Q: Which surface does this 76-residue minibinder cover on its target, a carboxypeptidase regulatory-like domain-containing protein from Vandammella animalimorsus? The two chains are these.

Target sequence: MTITIRAARIGHLRMRHGRILTGQISATVRERDPASGAVQPRVARVDATDPVSGRIVGWAWSDARTGAYRITGLQAGYAYSLMARHPAGAFAPAAADQVIAQEARS

Starting binder sequence: DEAVMARALADLRRRLRERGLPRRYFGRAAFYARLFILTYRVDGRPDLLSPNVRRRFESFPPAFQDAVLEVAERAQ

Folding the sequences together gives this model.
Amino acid sequence: MTITIRAARIGHLRMRHGRILTGQISATVRERDPASGAVQPRVARVDATDPVSGRIVGWAWSDARTGAYRITGLQAGYAYSLMARHPAGAFAPAAADQVIAQEARS
Amino acid sequence: DEAVMARALADLRRRLRERGLPRRYFGRAAFYARLFILTYRVDGRPDLLSPNVRRRFESFPPAFQDAVLEVAERAQ
Repeated sequence: MTITIRAARIGHLRMRHGRILTGQISATVRERDPASGAVQPRVARVDATDPVSGRIVGWAWSDARTGAYRITGLQAGYAYSLMARHPAGAFAPAAADQVIAQEARS
Repeated sequence: DEAVMARALADLRRRLRERGLPRRYFGRAAFYARLFILTYRVDGRPDLLSPNVRRRFESFPPAFQDAVLEVAERAQ
């Protein structure tokens, strides 16, 4: 069973500097069934890790119907490492590295 | 599991220092160590990494890669 995470750009990166935590990452969690080849959205917890400290600084659950997730409270323009895990832990985690948080629309 | 991860990350910090790698590598190394520890616990192959993630990990110095893999193996 293969799980993939895709980072999506929400829009252009805004030129806002400093430590204001108005950034977010939105994308989907999808799972491919190796037996059938079917791709479906899945419920997973997606953690955003700060690549400097190694700490999880944000997280979100994906939606069961769409697989969509949105991690807020991030620093726009900053690159995070993402890891999606199944609630039961039955499958290997999926990862996406150096995902840049986008400025959230006001 | 939290205690195991905490010990693994402390071990990772030590191994990076012993190999002369800068402190700025720790966060990235911790991410990959977590990924490999969790992947190994699933009865599957580490090749579940996406091509982008694998390429990124392989772009780090060999000492970085060795430290991460050694920590992940010892956490088993």

A: It covers a patch made of two strand segments, target Ser81 to Arg85 and Ala95 to Gln98, bordered by loops around Pro51 to Gly54 and Gly89 to Pro93. The patch is mostly nonpolar, with Leu82, Met83, Pro93 and Ala95 exposed to the binder, but Asp97 puts a negative charge at one side. The binder's helix 2 does most of the work. Phe31 lies on Ser81, Leu82, Met83 and Ala95; Leu35 on Met83, Pro93 and Ala95; Leu38 on Pro93. Arg28 forms a salt bridge with Asp97, and Tyr32 hydrogen-bonds to it. Val42, in the loop that follows, meets Phe91 and Ala92, while helix 3 adds Val53 against Ala95 and Arg56 against Gln98. Structures and binding changes alike are computed here, not measured, so whether any design really binds is unknown. The starting binder is the first reference.

Q: Take Arg28Tyr, near the start of helix 2. Is binding impaired by this substitution?

A: Yes, it is predicted to be impaired, so the reference stays as it was. Arg28 touches the target's Pro51, shares a backbone-to-backbone hydrogen bond with it, and forms the salt bridge with Asp97. Tyr28 keeps both Pro51 contacts but has no charge to offer Asp97. That loss may contribute, yet the binder's Arg56 picks up a salt bridge with Asp97 in this design, so the contacts leave the result only partly explained.

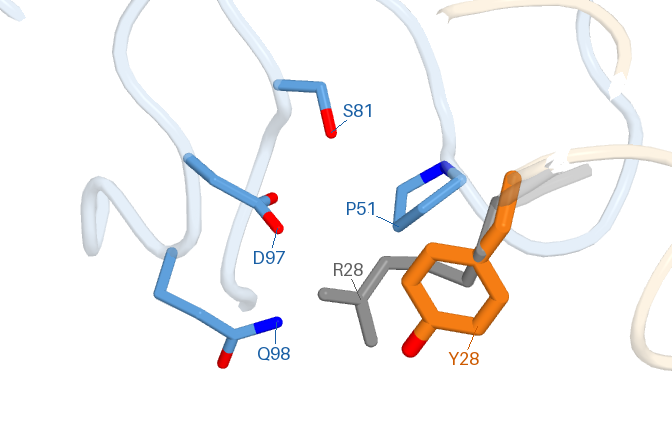
Arg28Tyr in close-up, with the old side chain in gray, the new one in orange, and target residues Pro51, Ser81, Asp97 and Gln98 in blue. Here and below, any dashes link polar atoms that lie close in one sampled model; the discussion ignores those that don't recur across predictions.

Q: Suppose Tyr32Arg and Leu38Ile, both on helix 2, were present together. Would this binder become a poorer binder of the target?

A: Yes, a far poorer one by prediction, and neither substitution is kept. In the reference, Tyr32 hydrogen-bonds to the target's Asp97 and Leu38 rests on Pro93. With both changed, the model no longer settles on a reliable placement against the target, so there are no new contacts to interpret. Isoleucine is about as greasy as leucine and arginine could in principle attract Asp97, so simple chemistry does not say which change does the harm.

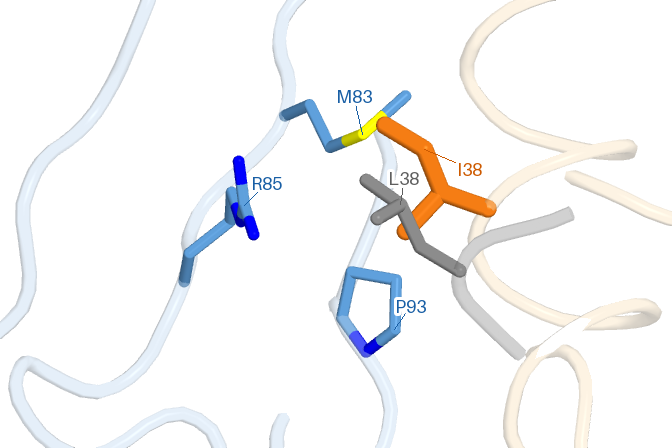
Leu38Ile laid onto the earlier design's pose, near target residues Met83, Arg85 and Pro93.

Q: What would you expect if Arg34Ile, also on helix 2, were applied to the binder and then tested against the target?

A: Expect weaker binding, according to the prediction; the reference keeps Arg34. The arginine only grazes the target's Met83, whereas Ile34 rests firmly against it. Judged by that contact alone, the substitution should help. The contacts do not explain why it is predicted to hurt, and the case shows that one more nonpolar contact need not mean a better binder.

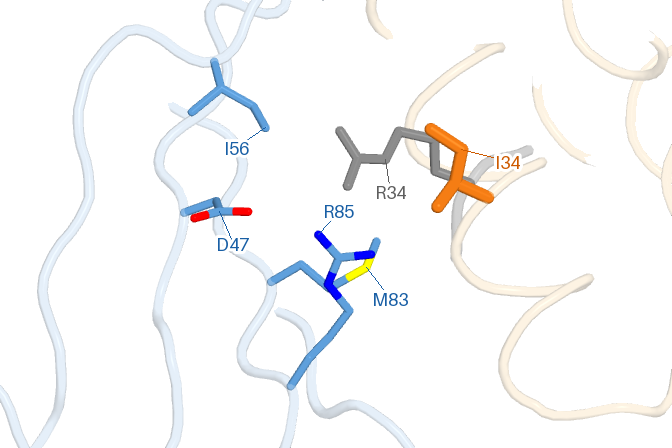
Arg34Ile in close-up, with target residues Asp47, Ile56, Met83 and Arg85.

Q: Now Phe31Ile on helix 2 together with Val42Phe in the following loop. Does the pair improve complementarity at the interface with the target?

A: No, predicted binding worsens by a large margin, and the reference is unchanged. Phe31 spreads across the target's Ser81, Leu82, Met83 and Ala95, and Val42 sits on Phe91 and Ala92. The changed design has no dependable modelled placement. Isoleucine lacks the flat aromatic ring of phenylalanine and probably covers that broad patch less well, but the larger Phe42 could also be at fault, and this design cannot separate the two.

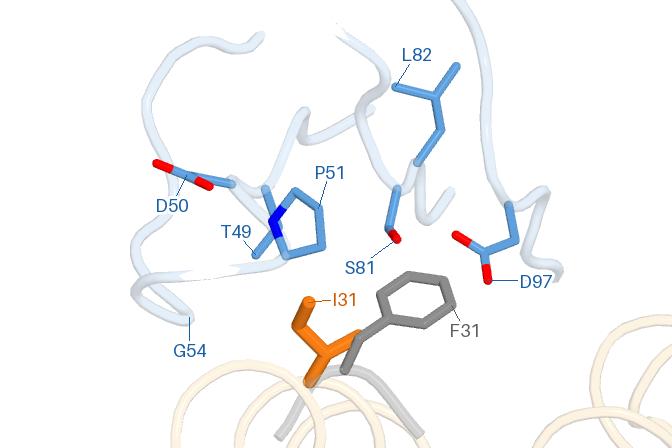
Phe31Ile in close-up, with target residues Thr49, Asp50, Pro51, Gly54, Ser81, Leu82 and Asp97.

Q: Phe64Lys is on helix 4. Is this variant worth pursuing for binding?

A: Yes, it is predicted to bind better, and Lys64 is carried forward in a new reference. Neither Phe64 nor Lys64 makes a lasting contact with the target, so the benefit does not come from a direct contact at this position. The one difference at the interface is that the binder's Tyr32 now also packs against Asp97. Why a change on helix 4 should bring that about is not evident from the contacts.

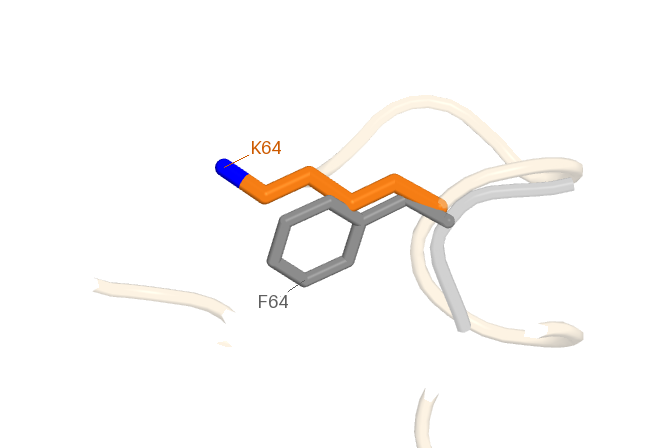
Phe64Lys in close-up, where no target residue is close enough to be drawn.

Q: Next, Gly27Pro at the start of helix 2 and Leu48Glu in a loop, added to the Lys64 design. Is binding impaired by these substitutions?

A: Not at all; it is predicted to be enhanced, and both join Lys64 in the reference. Gly27 has a backbone-to-backbone hydrogen bond with the target's Val52. Pro27 gives that up and instead lays its ring on Val52 and Ser53, while Arg28 loses its own backbone hydrogen bond with Pro51. The new nonpolar contact may outweigh those losses. Position 48 has no steady contact with the target before or after, but since the two changes arrive together, its share of the gain is unknown.

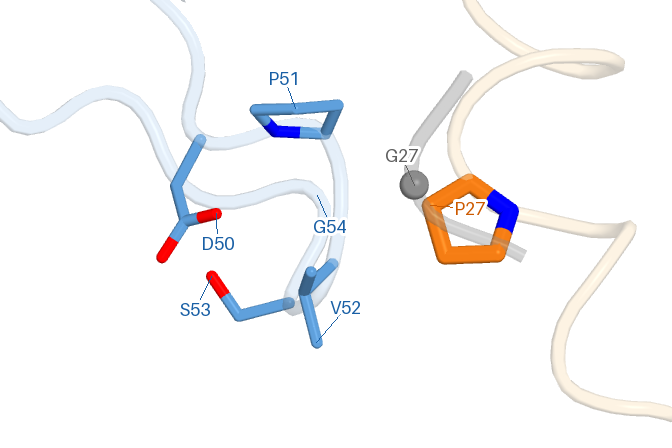
Gly27Pro in close-up, with target residues Asp50, Pro51, Val52, Ser53 and Gly54.

Q: Suppose Asp47Glu, in the same loop as Glu48, were present. Would this binder become a poorer binder of the target?

A: No, about as good as before, by prediction, so the reference keeps Asp47. Neither side chain has a steady contact with the target. Glutamate carries the same negative charge and is only slightly longer, so a neutral result is unsurprising.

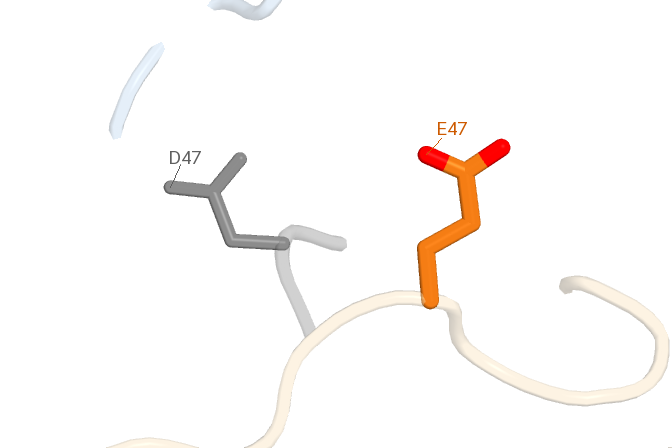
Asp47Glu, with the old binder laid onto the new pose and no target residue close enough to be drawn.

Q: What would you expect if Phe31Tyr and Leu38Gly, both on helix 2, were applied to the binder and then tested against the target?

A: Expect much weaker binding, as predicted; the reference retains Phe31 and Leu38. Phe31 still covers Ser81, Leu82, Met83 and Ala95 of the target, and in this reference Leu38 packs against Arg85 as well as Pro93. The double variant has no trustworthy modelled placement. Glycine has no side chain with which to replace leucine's contacts, which is a likely part of the problem, though the hydroxyl that tyrosine adds may matter too.

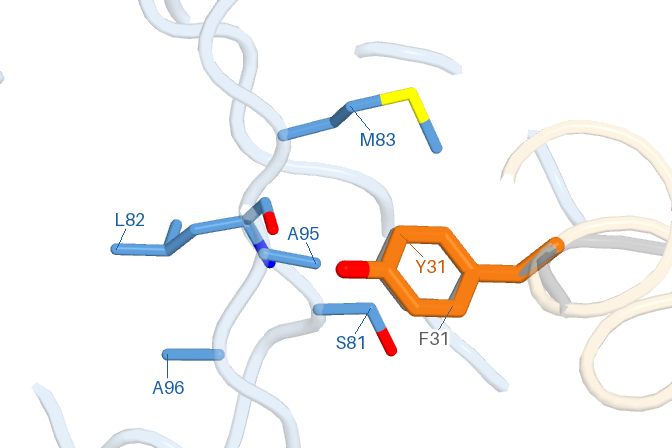
Phe31Tyr laid onto the earlier design's pose, near target residues Ser81, Leu82, Met83, Ala95 and Ala96.

Q: Back to position 28, this time with Arg28Asn. Does it improve complementarity at the interface with the target?

A: No, predicted binding is essentially unchanged, and Arg28 stays in the reference. The arginine packs against the target's Pro51 and Gln98 and pairs with Asp97; the shorter, uncharged Asn28 makes only slight contact with Pro51 and Asp97. Meanwhile the binder's Arg56 trades its hydrogen bond to Gln98 for a salt bridge with Asp97. That trade may compensate, though the same salt bridge did not rescue Arg28Tyr in the starting design.

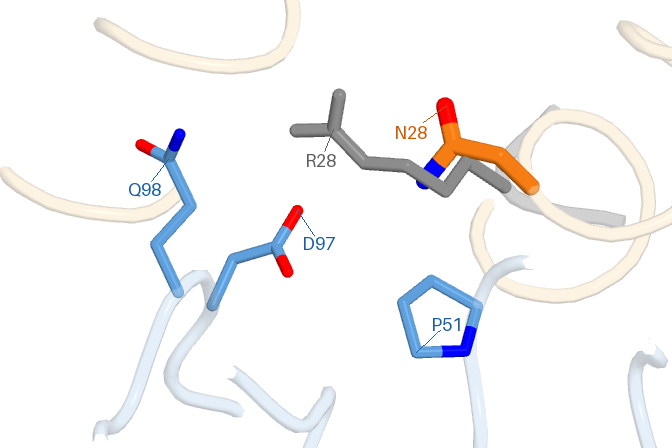
Arg28Asn in close-up, with target residues Pro51, Asp97 and Gln98.

Q: Val53Phe places a larger side chain on helix 3. Is this variant worth pursuing for binding?

A: No, it is predicted to bind far worse, and Val53 remains. Valine sits against the target's Ala95. Phe53 reaches Ala95, Ala96 and Asp97, so it makes more contacts and still loses. A likely reason is size: phenylalanine may be too bulky for a spot that valine fills neatly.

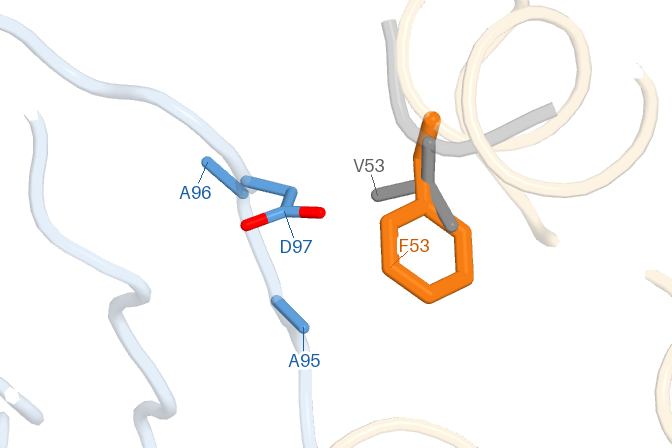
Val53Phe in close-up, with target residues Ala95, Ala96 and Asp97.

Q: Arg28Lys keeps a positive charge at position 28. Is binding impaired by it?

A: No, it is predicted to be preserved, with no advantage that would displace the reference. Lys28 holds the salt bridge with the target's Asp97, packs against that residue and adds a hydrogen bond to Ser81, but gives up the arginine's contacts with Pro51 and Gln98. Arg56 again exchanges its hydrogen bond to Gln98 for a salt bridge with Asp97. Keeping the charge probably helps to make this an even exchange.

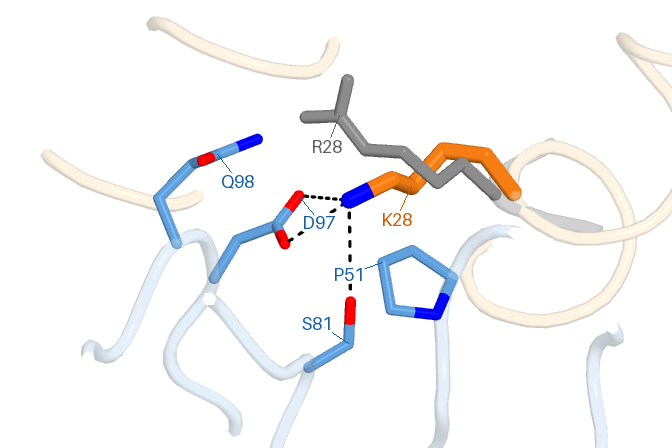
Arg28Lys in close-up, with target residues Pro51, Ser81, Asp97 and Gln98.

Q: Suppose Phe31Tyr were present again, now with Leu38Gln. Would this binder become a poorer binder of the target?

A: Yes, a far poorer one in the prediction, and the reference does not move. The contacts at stake are again Phe31 on Ser81, Leu82, Met83 and Ala95, and Leu38 on Arg85 and Pro93. No convincing placement emerges for the variant. Glutamine is polar where leucine is greasy, which probably suits Pro93 less well, but Tyr31 is present here too, so the blame cannot be assigned.

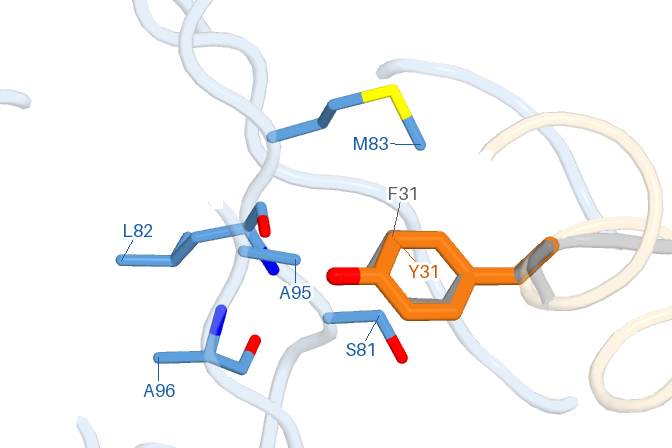
Phe31Tyr, from the design that also carries Leu38Gln, laid onto the earlier pose near target residues Ser81, Leu82, Met83, Ala95 and Ala96.

Q: What would you expect if Leu35Ala on helix 2 and Arg56Asp on helix 3 were applied to the binder and then tested against the target?

A: Expect far weaker binding, the prediction says, so both original residues stay. Leu35 fills space against the target's Met83, Pro93 and Ala95; Ala35 hardly reaches the first two. Arg56 packs on Asp97 and Gln98 and hydrogen-bonds to Gln98, whereas Asp56 sets a negative charge near the negative Asp97. Lost nonpolar contact and charge repulsion are both plausible causes, and the design does not divide the damage between them.

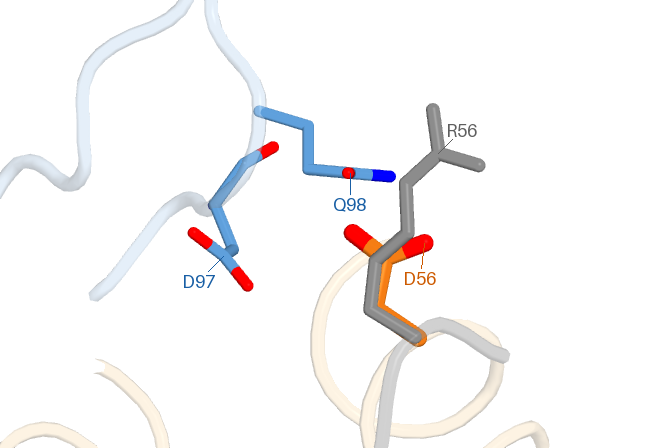
Arg56Asp in close-up, with target residues Asp97 and Gln98.

Q: Asn52His is on helix 3. Does it improve complementarity at the interface with the target?

A: No, predicted binding is about the same, and Asn52 is kept. The asparagine side chain hydrogen-bonds to the backbone of the target's Asp97. His52 retains that bond and also packs against Ala96. Keeping the hydrogen bond probably accounts for the tolerance, while the added contact brings no visible gain.

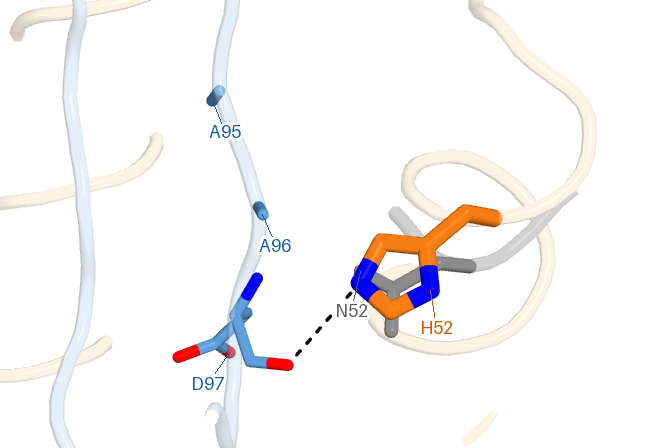
Asn52His in close-up, with target residues Ala95, Ala96 and Asp97.

Q: Consider Leu38Met on helix 2 with Asp47Gly in the loop. Is this variant worth pursuing for binding?

A: Not for binding; it is predicted to be about unchanged, and the reference stands. Met38 keeps leucine's contacts with the target's Arg85 and Pro93 and extends to Met83. Methionine is also nonpolar and of similar size, which likely explains why it is accepted. Position 47 has no steady target contact with either residue.

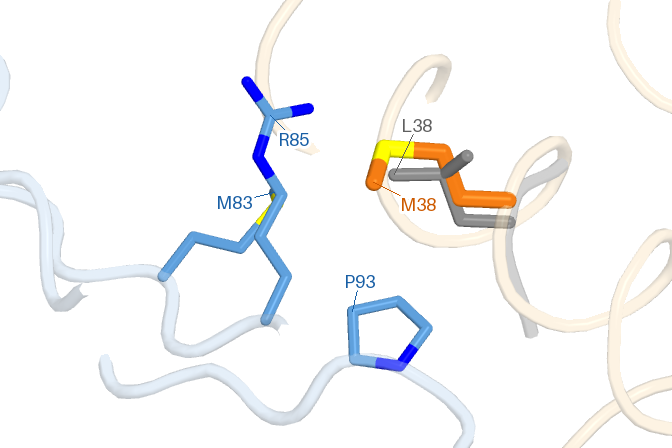
Leu38Met in close-up, with target residues Met83, Arg85 and Pro93.

Q: Tyr32Trp on helix 2 is paired with Arg56Glu on helix 3. Is binding impaired by these substitutions?

A: Yes, severely impaired, according to the prediction, and neither is adopted. Trp32 keeps both the hydrogen bond to the target's Asp97 and the packing against it. Glu56 still packs on Asp97 and Gln98, but it loses the hydrogen bond to Gln98 and brings a negative charge close to Asp97. That repulsion is the likelier culprit, although tryptophan's extra bulk cannot be cleared without a design that tests it alone.

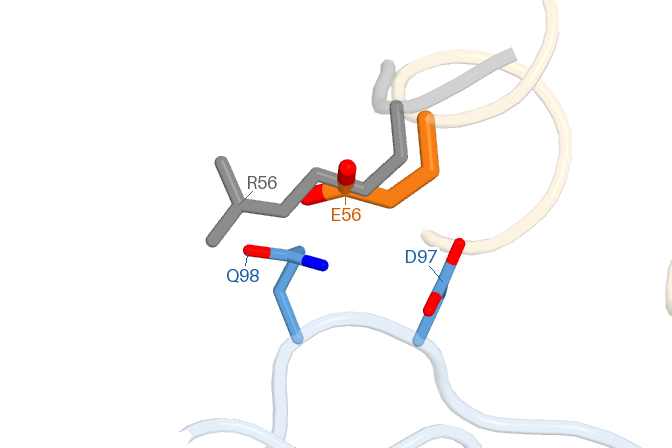
Arg56Glu in close-up, with target residues Asp97 and Gln98.

Q: Suppose Leu35Asn and Thr39Asn, both on helix 2, were present. Would this binder become a poorer binder of the target?

A: Yes, a far poorer one, it is predicted, and the reference keeps Leu35 and Thr39. Asn35 holds on to the target's Met83 but loses Pro93 and Ala95. Asn39 does better than threonine on paper: it packs on Ala92 and its side chain hydrogen-bonds to the backbone of Pro93, where Thr39 made only slight contact. Putting a polar side chain in leucine's nonpolar site probably costs more than these contacts return, though the two changes are not tested apart.

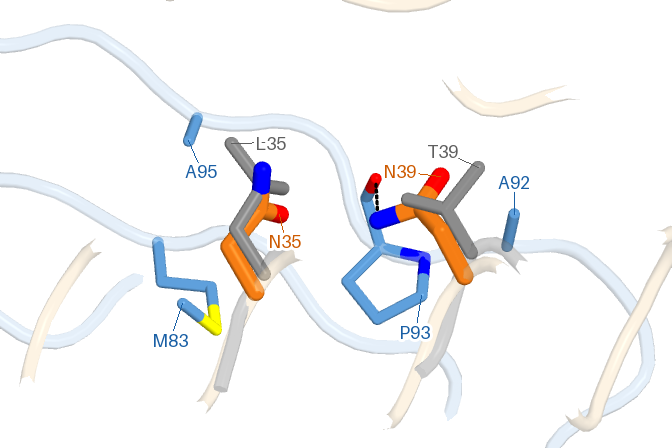
Leu35Asn and Thr39Asn in close-up, with target residues Met83, Ala92, Pro93 and Ala95.

Q: What would you expect if Val42Ile, in the loop after helix 2, were applied to the binder and then tested against the target?

A: Expect roughly unchanged binding, by prediction, so Val42 stays. Valine packs on the target's Phe91 and Ala92, and the slightly larger Ile42 keeps both and adds Gly89. The two side chains are alike in character, which fits the neutral result.

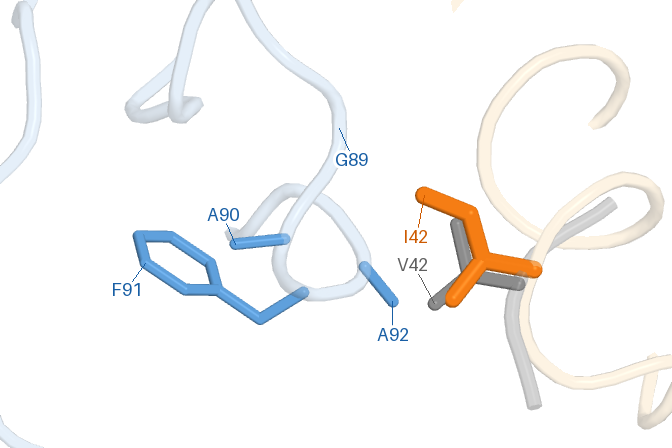
Val42Ile in close-up, with target residues Gly89, Ala90, Phe91 and Ala92.

Q: Which design stands as the overall best, and how does it differ from the start?

A: It is the one carrying Phe64Lys, Gly27Pro and Leu48Glu, and it is predicted to bind far better than the starting binder.

Final binder sequence: DEAVMARALADLRRRLRERGLPRRYFPRAAFYARLFILTYRVDGRPDELSPNVRRRFESFPPAKQDAVLEVAERAQ

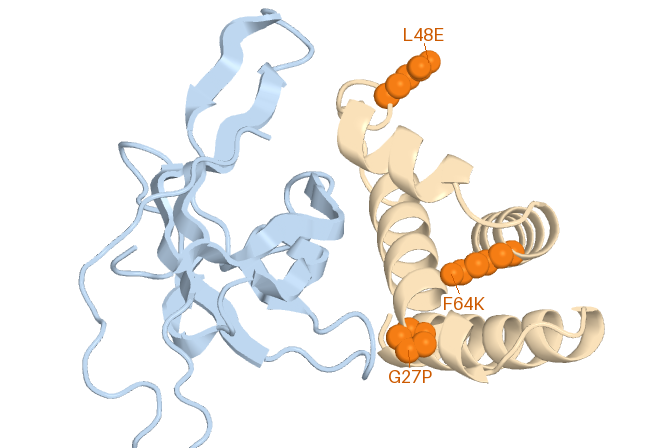
The whole final complex, with the target in pale blue, the binder in pale orange, and the side chains that differ from the start as orange spheres.

Q: What, then, does this target want from a binder?

A: The predictions favor a nonpolar face on helix 2, set against the target's Met83, Pro93 and Ala95. Position 31 favors phenylalanine: isoleucine and tyrosine appear only in failing designs, though always beside another change. Position 35 favors leucine over alanine or asparagine, with the same caution. Position 38 accepts leucine or methionine, while glycine, glutamine and even isoleucine appear only in losing pairs. Position 42 takes valine or isoleucine. Position 53 calls for something compact such as valine, since phenylalanine alone is predicted to be very costly.

Around the target's Asp97, the predictions favor a positive or neutral polar partner. Arginine, lysine and asparagine serve about equally at position 28 in the later reference, while tyrosine was worse in the starting design. Arginine suits position 56, and acidic residues there are best avoided, though both were tried only in pairs. Tyrosine is the safe choice at position 32, and at position 52 asparagine or histidine can hold the Asp97 backbone.

Proline at position 27 looks favorable beside Val52 and Ser53, with its credit shared with Glu48. Lys64 helps and Arg34Ile hurts for reasons the contacts do not show. More contact is not a reliable guide by itself: what the predictions reward is a side chain whose size, polarity and charge suit its place.